# Mutating a minibinder against a DUF7661 domain-containing protein

The target was a DUF7661 domain-containing protein from Gammaproteobacteria, possibly a single domain of the full protein. Its binding site combined a loop and a helix, both presenting acidic side chains beside hydrophobic ones. The binder was a helical minibinder of 80 residues. All structures and outcomes here were computed, and none was measured in an assay.

Target sequence: MKFDIYGRKILEVVRSNGEWLALYPGSGGTKRKAEDIVIPEHLSEDELEEYIADVFHEWATPERSEVRRV

Starting binder: QNAAAFLRALYNRELWYPLLRALERQIDELGDSEKARELRERVESIRRALAAGEIGNIRPKIVYVNNEIKRARYRRARAQ

Backbone model:
């Protein structure tokens, strides 16, 4: 699943080996591990949007005020 | 607070103890709360792991503490 974080970056989140893996798109279609967030393994899928919104709250602007699943 | 400086410190082991001290100062600024006490305990656990030479998972642990500090600052700012 993918999240648009306040219009600034797209974060892909994948469940893998009992963990949440967070990825940013790289050049040439490759993906790189997001190094600025760790998503607790116990969060359900329904809790991801709020967690991501909280961690990156400083990226919000009046014009781009939401984290959205895309 | 400075995302580029944080990432530079995260990938320079010589800066891990200074980074932990910076995190502790930020936790102290949150005041006295259950979350702040939990985060202090997590920083102490990281210090023990470093002292024991257990460096394999240090970066994710530091990132998590930093994430939780940012979340706590957001909630505190909204409460004021």
């Amino acid at each position: 699943m993918k999240f648009d974080i306040y219009g600034r970056k797209i974060l892909e989140v994948v469940r893998s080996n009992g963990e949440w893996l967070a990825l940013y798109p790289g050049s040439g279609g490759t993906k790189r591990k997001a190094e600025d967030i760790v998503i607790p393994e116990h969060l359900s899928e329904d809790e991801l949007e709020e967690y991501i919104a909280d961690v990156f709250h400083e990226w919000a602007t009046p014009e781009r005020s939401e984290v959205r699943r895309v | 607070q400075n995302a580029a400086a944080f990432l530079r410190a995260l990938y320079n082991r010589e800066l891990w103890y200074p980074l932990l001290r910076a995190l502790e100062r930020q936790i102290d600024e949150l005041g006295d709360s259950e979350k702040a006490r939990e985060l202090r305990e997590r920083v102490e656990s990281i210090r023990r792991a470093l002292a024991a030479g257990e460096i394999g998972n240090i970066r994710p642990k530091i990132v998590y503490v930093n994430n939780e500090i940012k979340r706590a600052r957001y909630r505190r700012a909204r409460a004021q």

In the starting model, helix 4 of the binder made most of the contacts. Its Val63, Tyr64 and Asn67 lay along the target loop from Asp36 to Pro40, while its Arg71 and Tyr74 met the target helix from Tyr51 to His57. From binder helix 1, Leu7 and Tyr11 reached target Glu35. Each round mutated the running best, initially this design.

## Round 1: K70V

The K70V variant, set against the running best, was predicted to be a far weaker binder. Binder Lys70, on helix 4, had only grazed target Val55, yet with valine the binder could not be placed reliably. So faint a contact did not explain the loss. Possibly the positive charge suited this acidic site, or a β-branched residue suited the helix poorly.

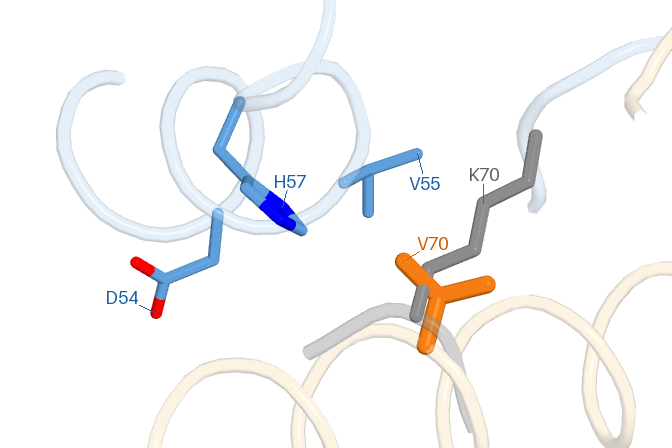
K70V near target Asp54, Val55 and His57, with the old side chain gray, the new one orange and target residues blue. The close-ups each come from a single predicted structure, whose polar contacts are dashed; the text counts only contacts that most of the models share.

## Round 2: N67F/Y74T

N67F/Y74T was flagged in the modelling as probably far looser than the running best. Binder Asn67 had hydrogen-bonded to the backbone of target Asp36 and Val38, and binder Tyr74 had rested against target Asp54 and His57. No dependable complex emerged. A phenylalanine side chain cannot make those hydrogen bonds, and threonine covers less surface than tyrosine, so either could have been responsible.

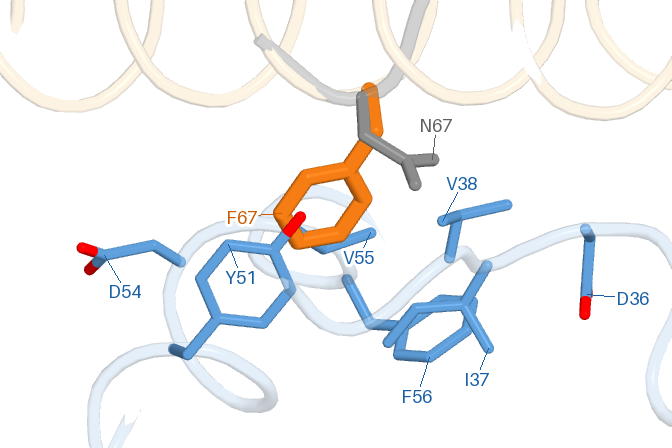
N67F laid onto the earlier design's pose, near target Asp36, Ile37, Val38 and Val55.

## Round 3: L7M

The predicted interface for L7M was better than that of the running best, and the mutation was carried forward. Methionine, like leucine, lay against target Glu35, while binder Tyr11 stopped packing on that glutamate but kept its hydrogen bond. The contacts gave no clear reason for the gain, although a longer side chain may have fitted the loop more easily.

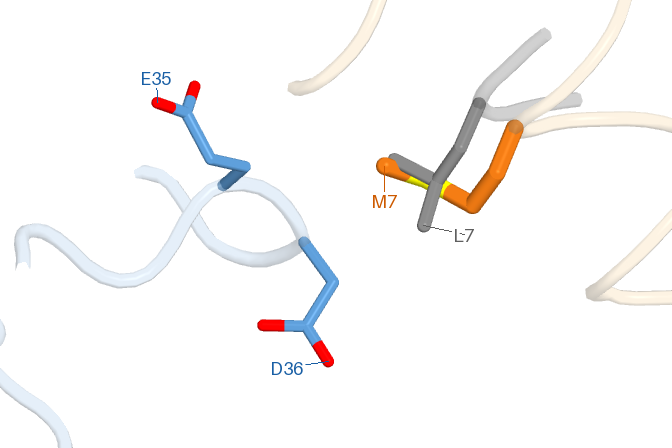
L7M beside target Glu35 and Asp36.

## Round 4: Y74Q

Y74Q seemed to diminish predicted affinity greatly. The ring of binder Tyr74 had covered target Asp54 and His57, and with glutamine the model found no convincing placement. Glutamine can form hydrogen bonds but lacks a broad, rigid face, which suggested that ring packing mattered here.

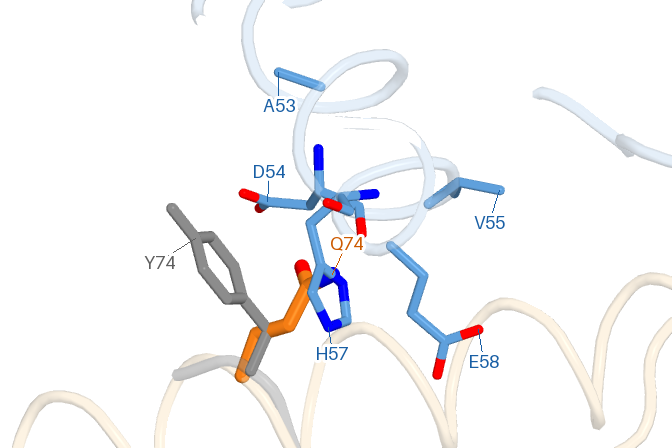
Y74Q laid onto the earlier design's pose, near target Asp54, His57 and Glu58.

## Round 5: V63Q/Y74F

If V63Q/Y74F were made, binding would be expected to suffer severely. Binder Val63 had nestled against target Asp36, Ile37 and Val38, but the variant had no well-defined binding mode. Glutamine put a polar group into a partly hydrophobic contact, while phenylalanine kept the ring at binder position 74 and removed its hydroxyl. The two effects could not be separated.

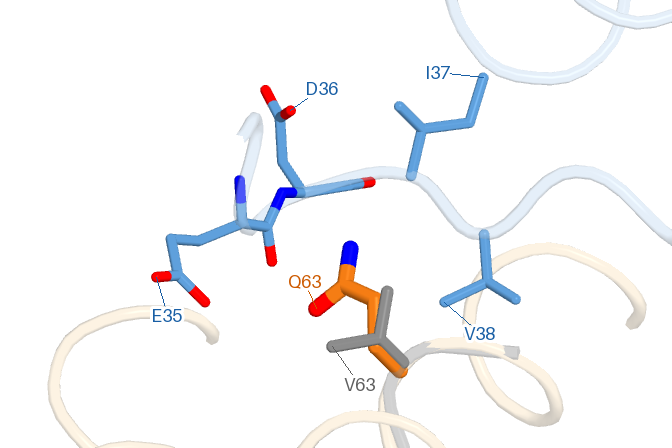
V63Q laid onto the earlier design's pose, beside target Glu35 through Val38.

## Round 6: M7F

Set against the running best, the M7F variant was modelled as a roughly equivalent binder, and Met7 stayed. The contact made by this helix 1 position shifted from target Glu35 to Asp36. The position apparently had room for a ring, with one loop contact standing in for another.

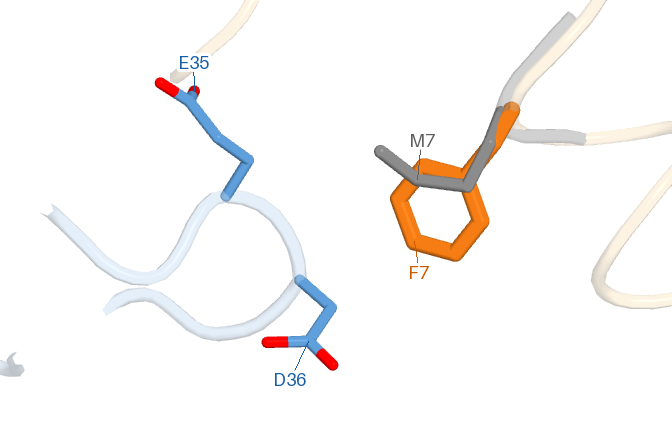
M7F beside target Glu35 and Asp36.

## Round 7: V63I/Y64H

V63I/Y64H came out of the prediction as probably looser than the running best. Binder Ile63 kept valine's partners and added target Glu35, against which binder Tyr11 also packed again. Binder His64 touched target Val38 and Pro40, as tyrosine had. The contacts therefore did not explain the decline. Isoleucine may have crowded the loop, or the smaller, more polar histidine may have covered its hydrophobic partners less well.

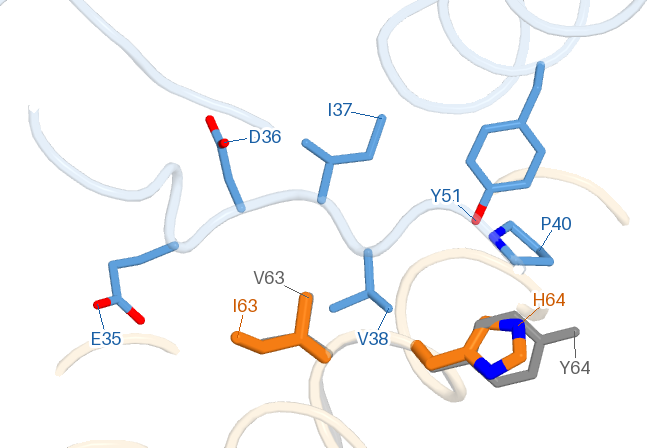
V63I/Y64H with target Glu35 through Val38, Pro40 and Tyr51.

## Round 8: R71E

The computed interface for R71E was far worse than that of the running best. Binder Arg71 had formed a salt bridge with target Asp54 and leaned on target Tyr51 and Val55. With glutamate, no trustworthy arrangement was found. Reversing the charge probably turned attraction to the aspartate into repulsion.

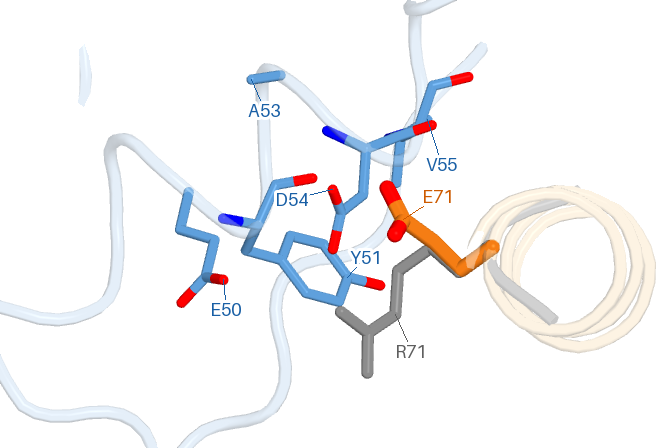
R71E laid onto the earlier design's pose, near target Glu50, Tyr51, Asp54 and Val55.

## Round 9: Y74N

Y74N appeared to lower predicted affinity. Binder Asn74 still touched target His57 and hydrogen-bonded to the backbone of target Asp54. Binder Arg78 gained a salt bridge with that aspartate and contact with the histidine, while binder Arg71 lost contact with target Val55. The new interactions apparently did not make up for the tyrosine ring.

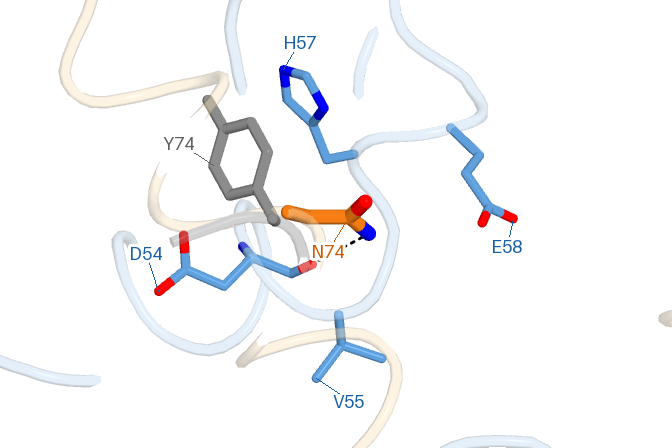
Y74N with target Asp54, Val55, His57 and Glu58.

## Round 10: K70I

With K70I, binding was predicted to be badly compromised. Binder Lys70 had only brushed target Val55 and His57, yet isoleucine, like valine, left the binder without a credible placement. Both substitutions removed a charge and added β-branching, so the cause remained open.

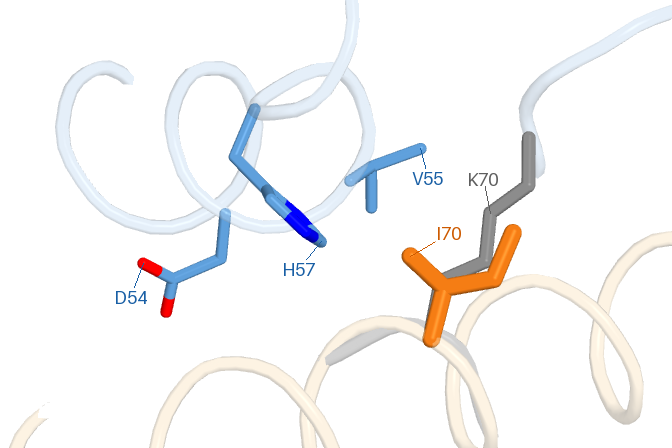
K70I laid onto the earlier design's pose, near target Asp54, Val55 and His57.

## Round 11: V63K/Y64W

The V63K/Y64W variant was computed to be a much weaker binder than the running best. Binder Val63 and Tyr64 had together covered target Asp36 through Val38 and Pro40, and the variant could not be positioned with confidence. A long, charged lysine or a bulkier tryptophan could each have disturbed this close fit.

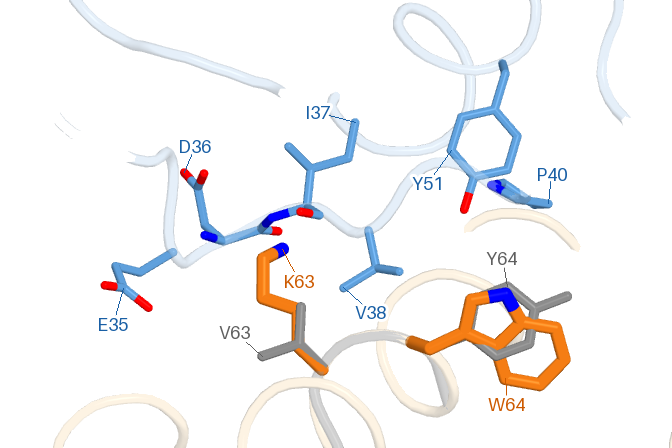
V63K/Y64W laid onto the earlier design's pose, near target Asp36, Ile37, Val38 and Pro40.

## Round 12: V63F/R75N

The modelling flagged V63F/R75N as probably much looser than the running best. Binder Arg75, on helix 4, had formed salt bridges with target Glu50 and Asp54, which neutral asparagine cannot do. Phenylalanine may also have been too large for valine's place against the target loop. No reliable complex resulted, and neither mutation could be blamed alone.

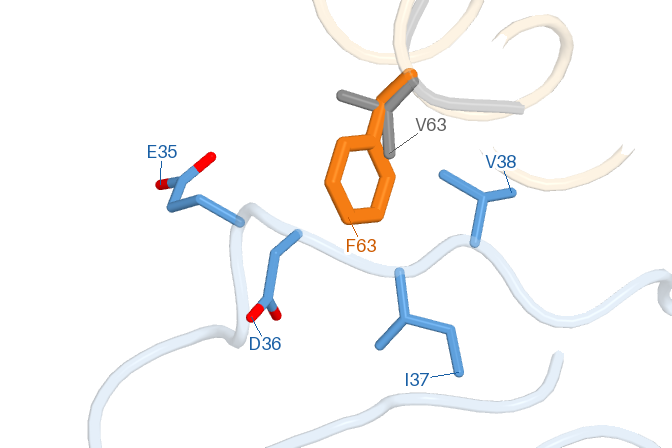
V63F laid onto the earlier design's pose, beside target Glu35 through Val38.

## Round 13: Y11A

The predicted interface for Y11A was about equal to that of the running best, and Tyr11 stayed. Alanine lost the hydrogen bond to target Glu35 and made no lasting contact, while binder Met7 gained contact with target Asp36. The hydrogen bond may have been worth little, as is common where water competes, or the new contact may have offset its loss.

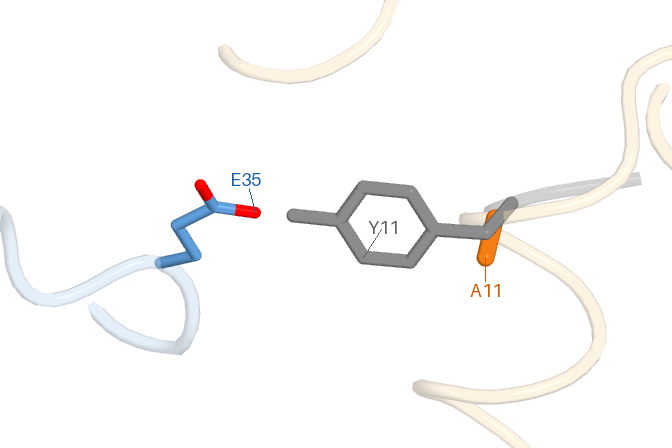
Y11A beside target Glu35.

## Round 14: R71K

R71K seemed to enhance predicted affinity, and it joined L7M in the running best. Binder Lys71 still lay against target Tyr51 and Asp54 but lacked arginine's salt bridge and its contact with target Val55. Binder Arg75 also lost its bridge to target Glu50, while binder Met7 gained contact with target Asp36. These changes, mostly losses, did not explain the gain. Together with R71E, the result suggested that positive charge suited the position, with the slimmer lysine perhaps fitting more comfortably.

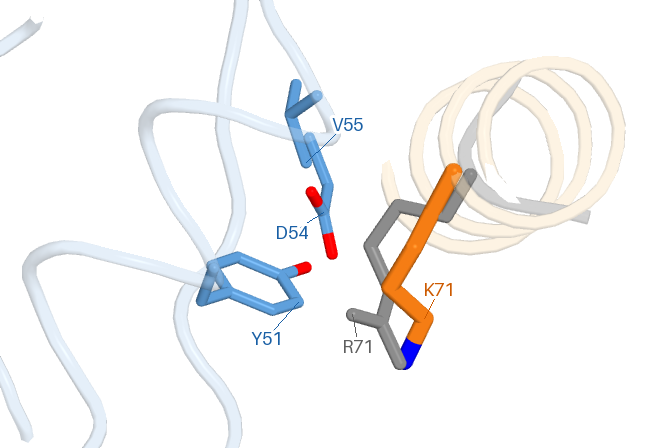
R71K with target Tyr51, Asp54 and Val55.

## Round 15: N67Q

If N67Q were made, binding would be expected to fall sharply. Binder Asn67 had sat against target Ile37 and Val55 while hydrogen-bonding to the loop backbone, and the glutamine variant found no settled position. Glutamine carries the same amide one methylene farther out. Because backbone partners have little freedom to move, that extra length probably spoiled the geometry.

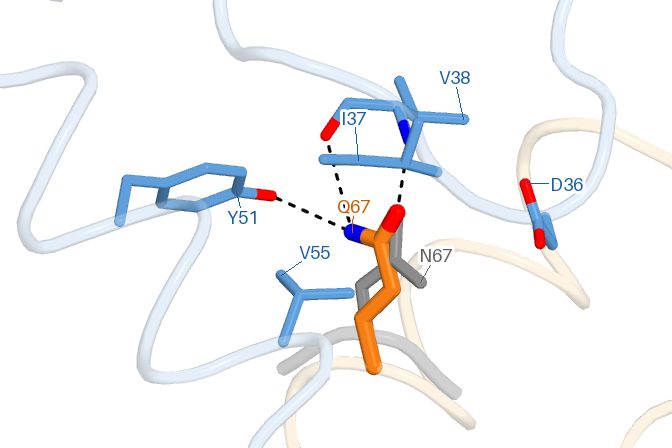
N67Q with target Asp36, Ile37, Val38, Tyr51 and Val55.

## Round 16: A3S/P60R

The A3S/P60R variant, set against the running best, was predicted to be a stronger binder, and both mutations were kept. On binder helix 1, Ala3 had made no consistent contact, whereas Ser3 just reached target Glu58. On helix 4, Arg60 packed against target Val38, which proline had only skimmed, although it also approached the like-charged target Lys33. Added packing or the removal of a helical proline may have outweighed that repulsion, but neither mutation was tested alone.

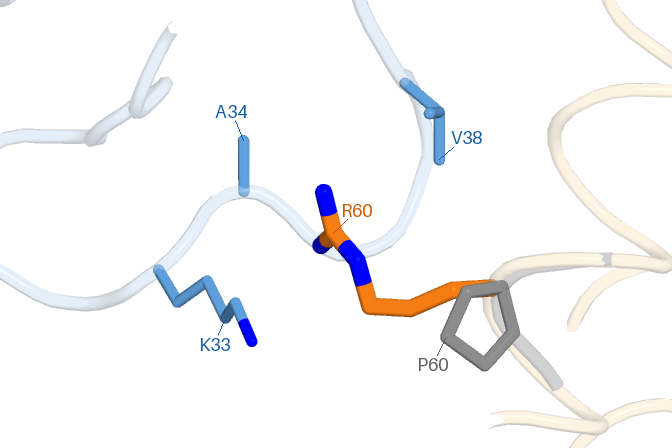
P60R with target Lys33, Ala34 and Val38.

## Round 17: Y74R

Y74R was flagged by the prediction as probably far looser than the running best. Binder Tyr74 had still rested on target Asp54 and His57, and arginine gave no dependable complex. Even beside an aspartate, positive charge apparently could not substitute for the ring.

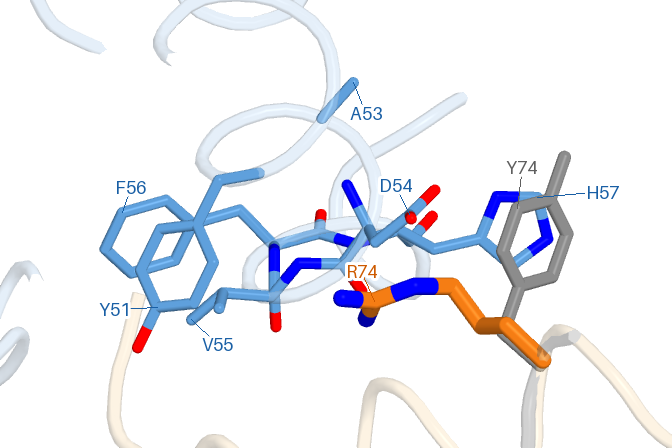
Y74R laid onto the earlier design's pose, near target Tyr51, Asp54 and His57.

## The resulting design: A3S/L7M/P60R/R71K

The overall best design came from round 16. It was predicted to bind far better than the start, and its interface was modelled with confidence.

Final binder: QNSAAFMRALYNRELWYPLLRALERQIDELGDSEKARELRERVESIRRALAAGEIGNIRRKIVYVNNEIKKARYRRARAQ

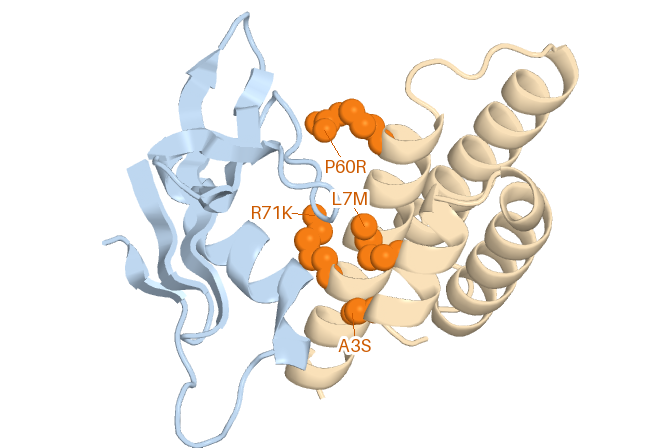
The whole final complex, with the target pale blue, the binder pale orange and the side chains changed by A3S/L7M/P60R/R71K as orange spheres.

## What this target wanted from a binder

The predictions favored a binder whose helix 4 spanned the target's loop and helix. Against the loop, they favored Asn67 for its backbone hydrogen bonds, and even glutamine was a poor replacement. Compact Val63 and aromatic Tyr64 supplied the surrounding packing. Every variant with a larger residue at binder position 63 fared worse, although each carried a second mutation.

Against the acidic target helix, the predictions favored binder Tyr74 among positive side chains: lysines at 70 and 71, with Arg75 and Arg78 bridging to target Asp54. On binder helix 1, methionine at 7 did better than leucine, phenylalanine did about as well as methionine, and Tyr11 appeared dispensable. Ser3 and Arg60 were favored as a pair.

The binder changes that the predictions argued against were an acidic residue at 71, a β-branched hydrophobic residue at 70, a larger side chain at 67 and loss of the ring at 74.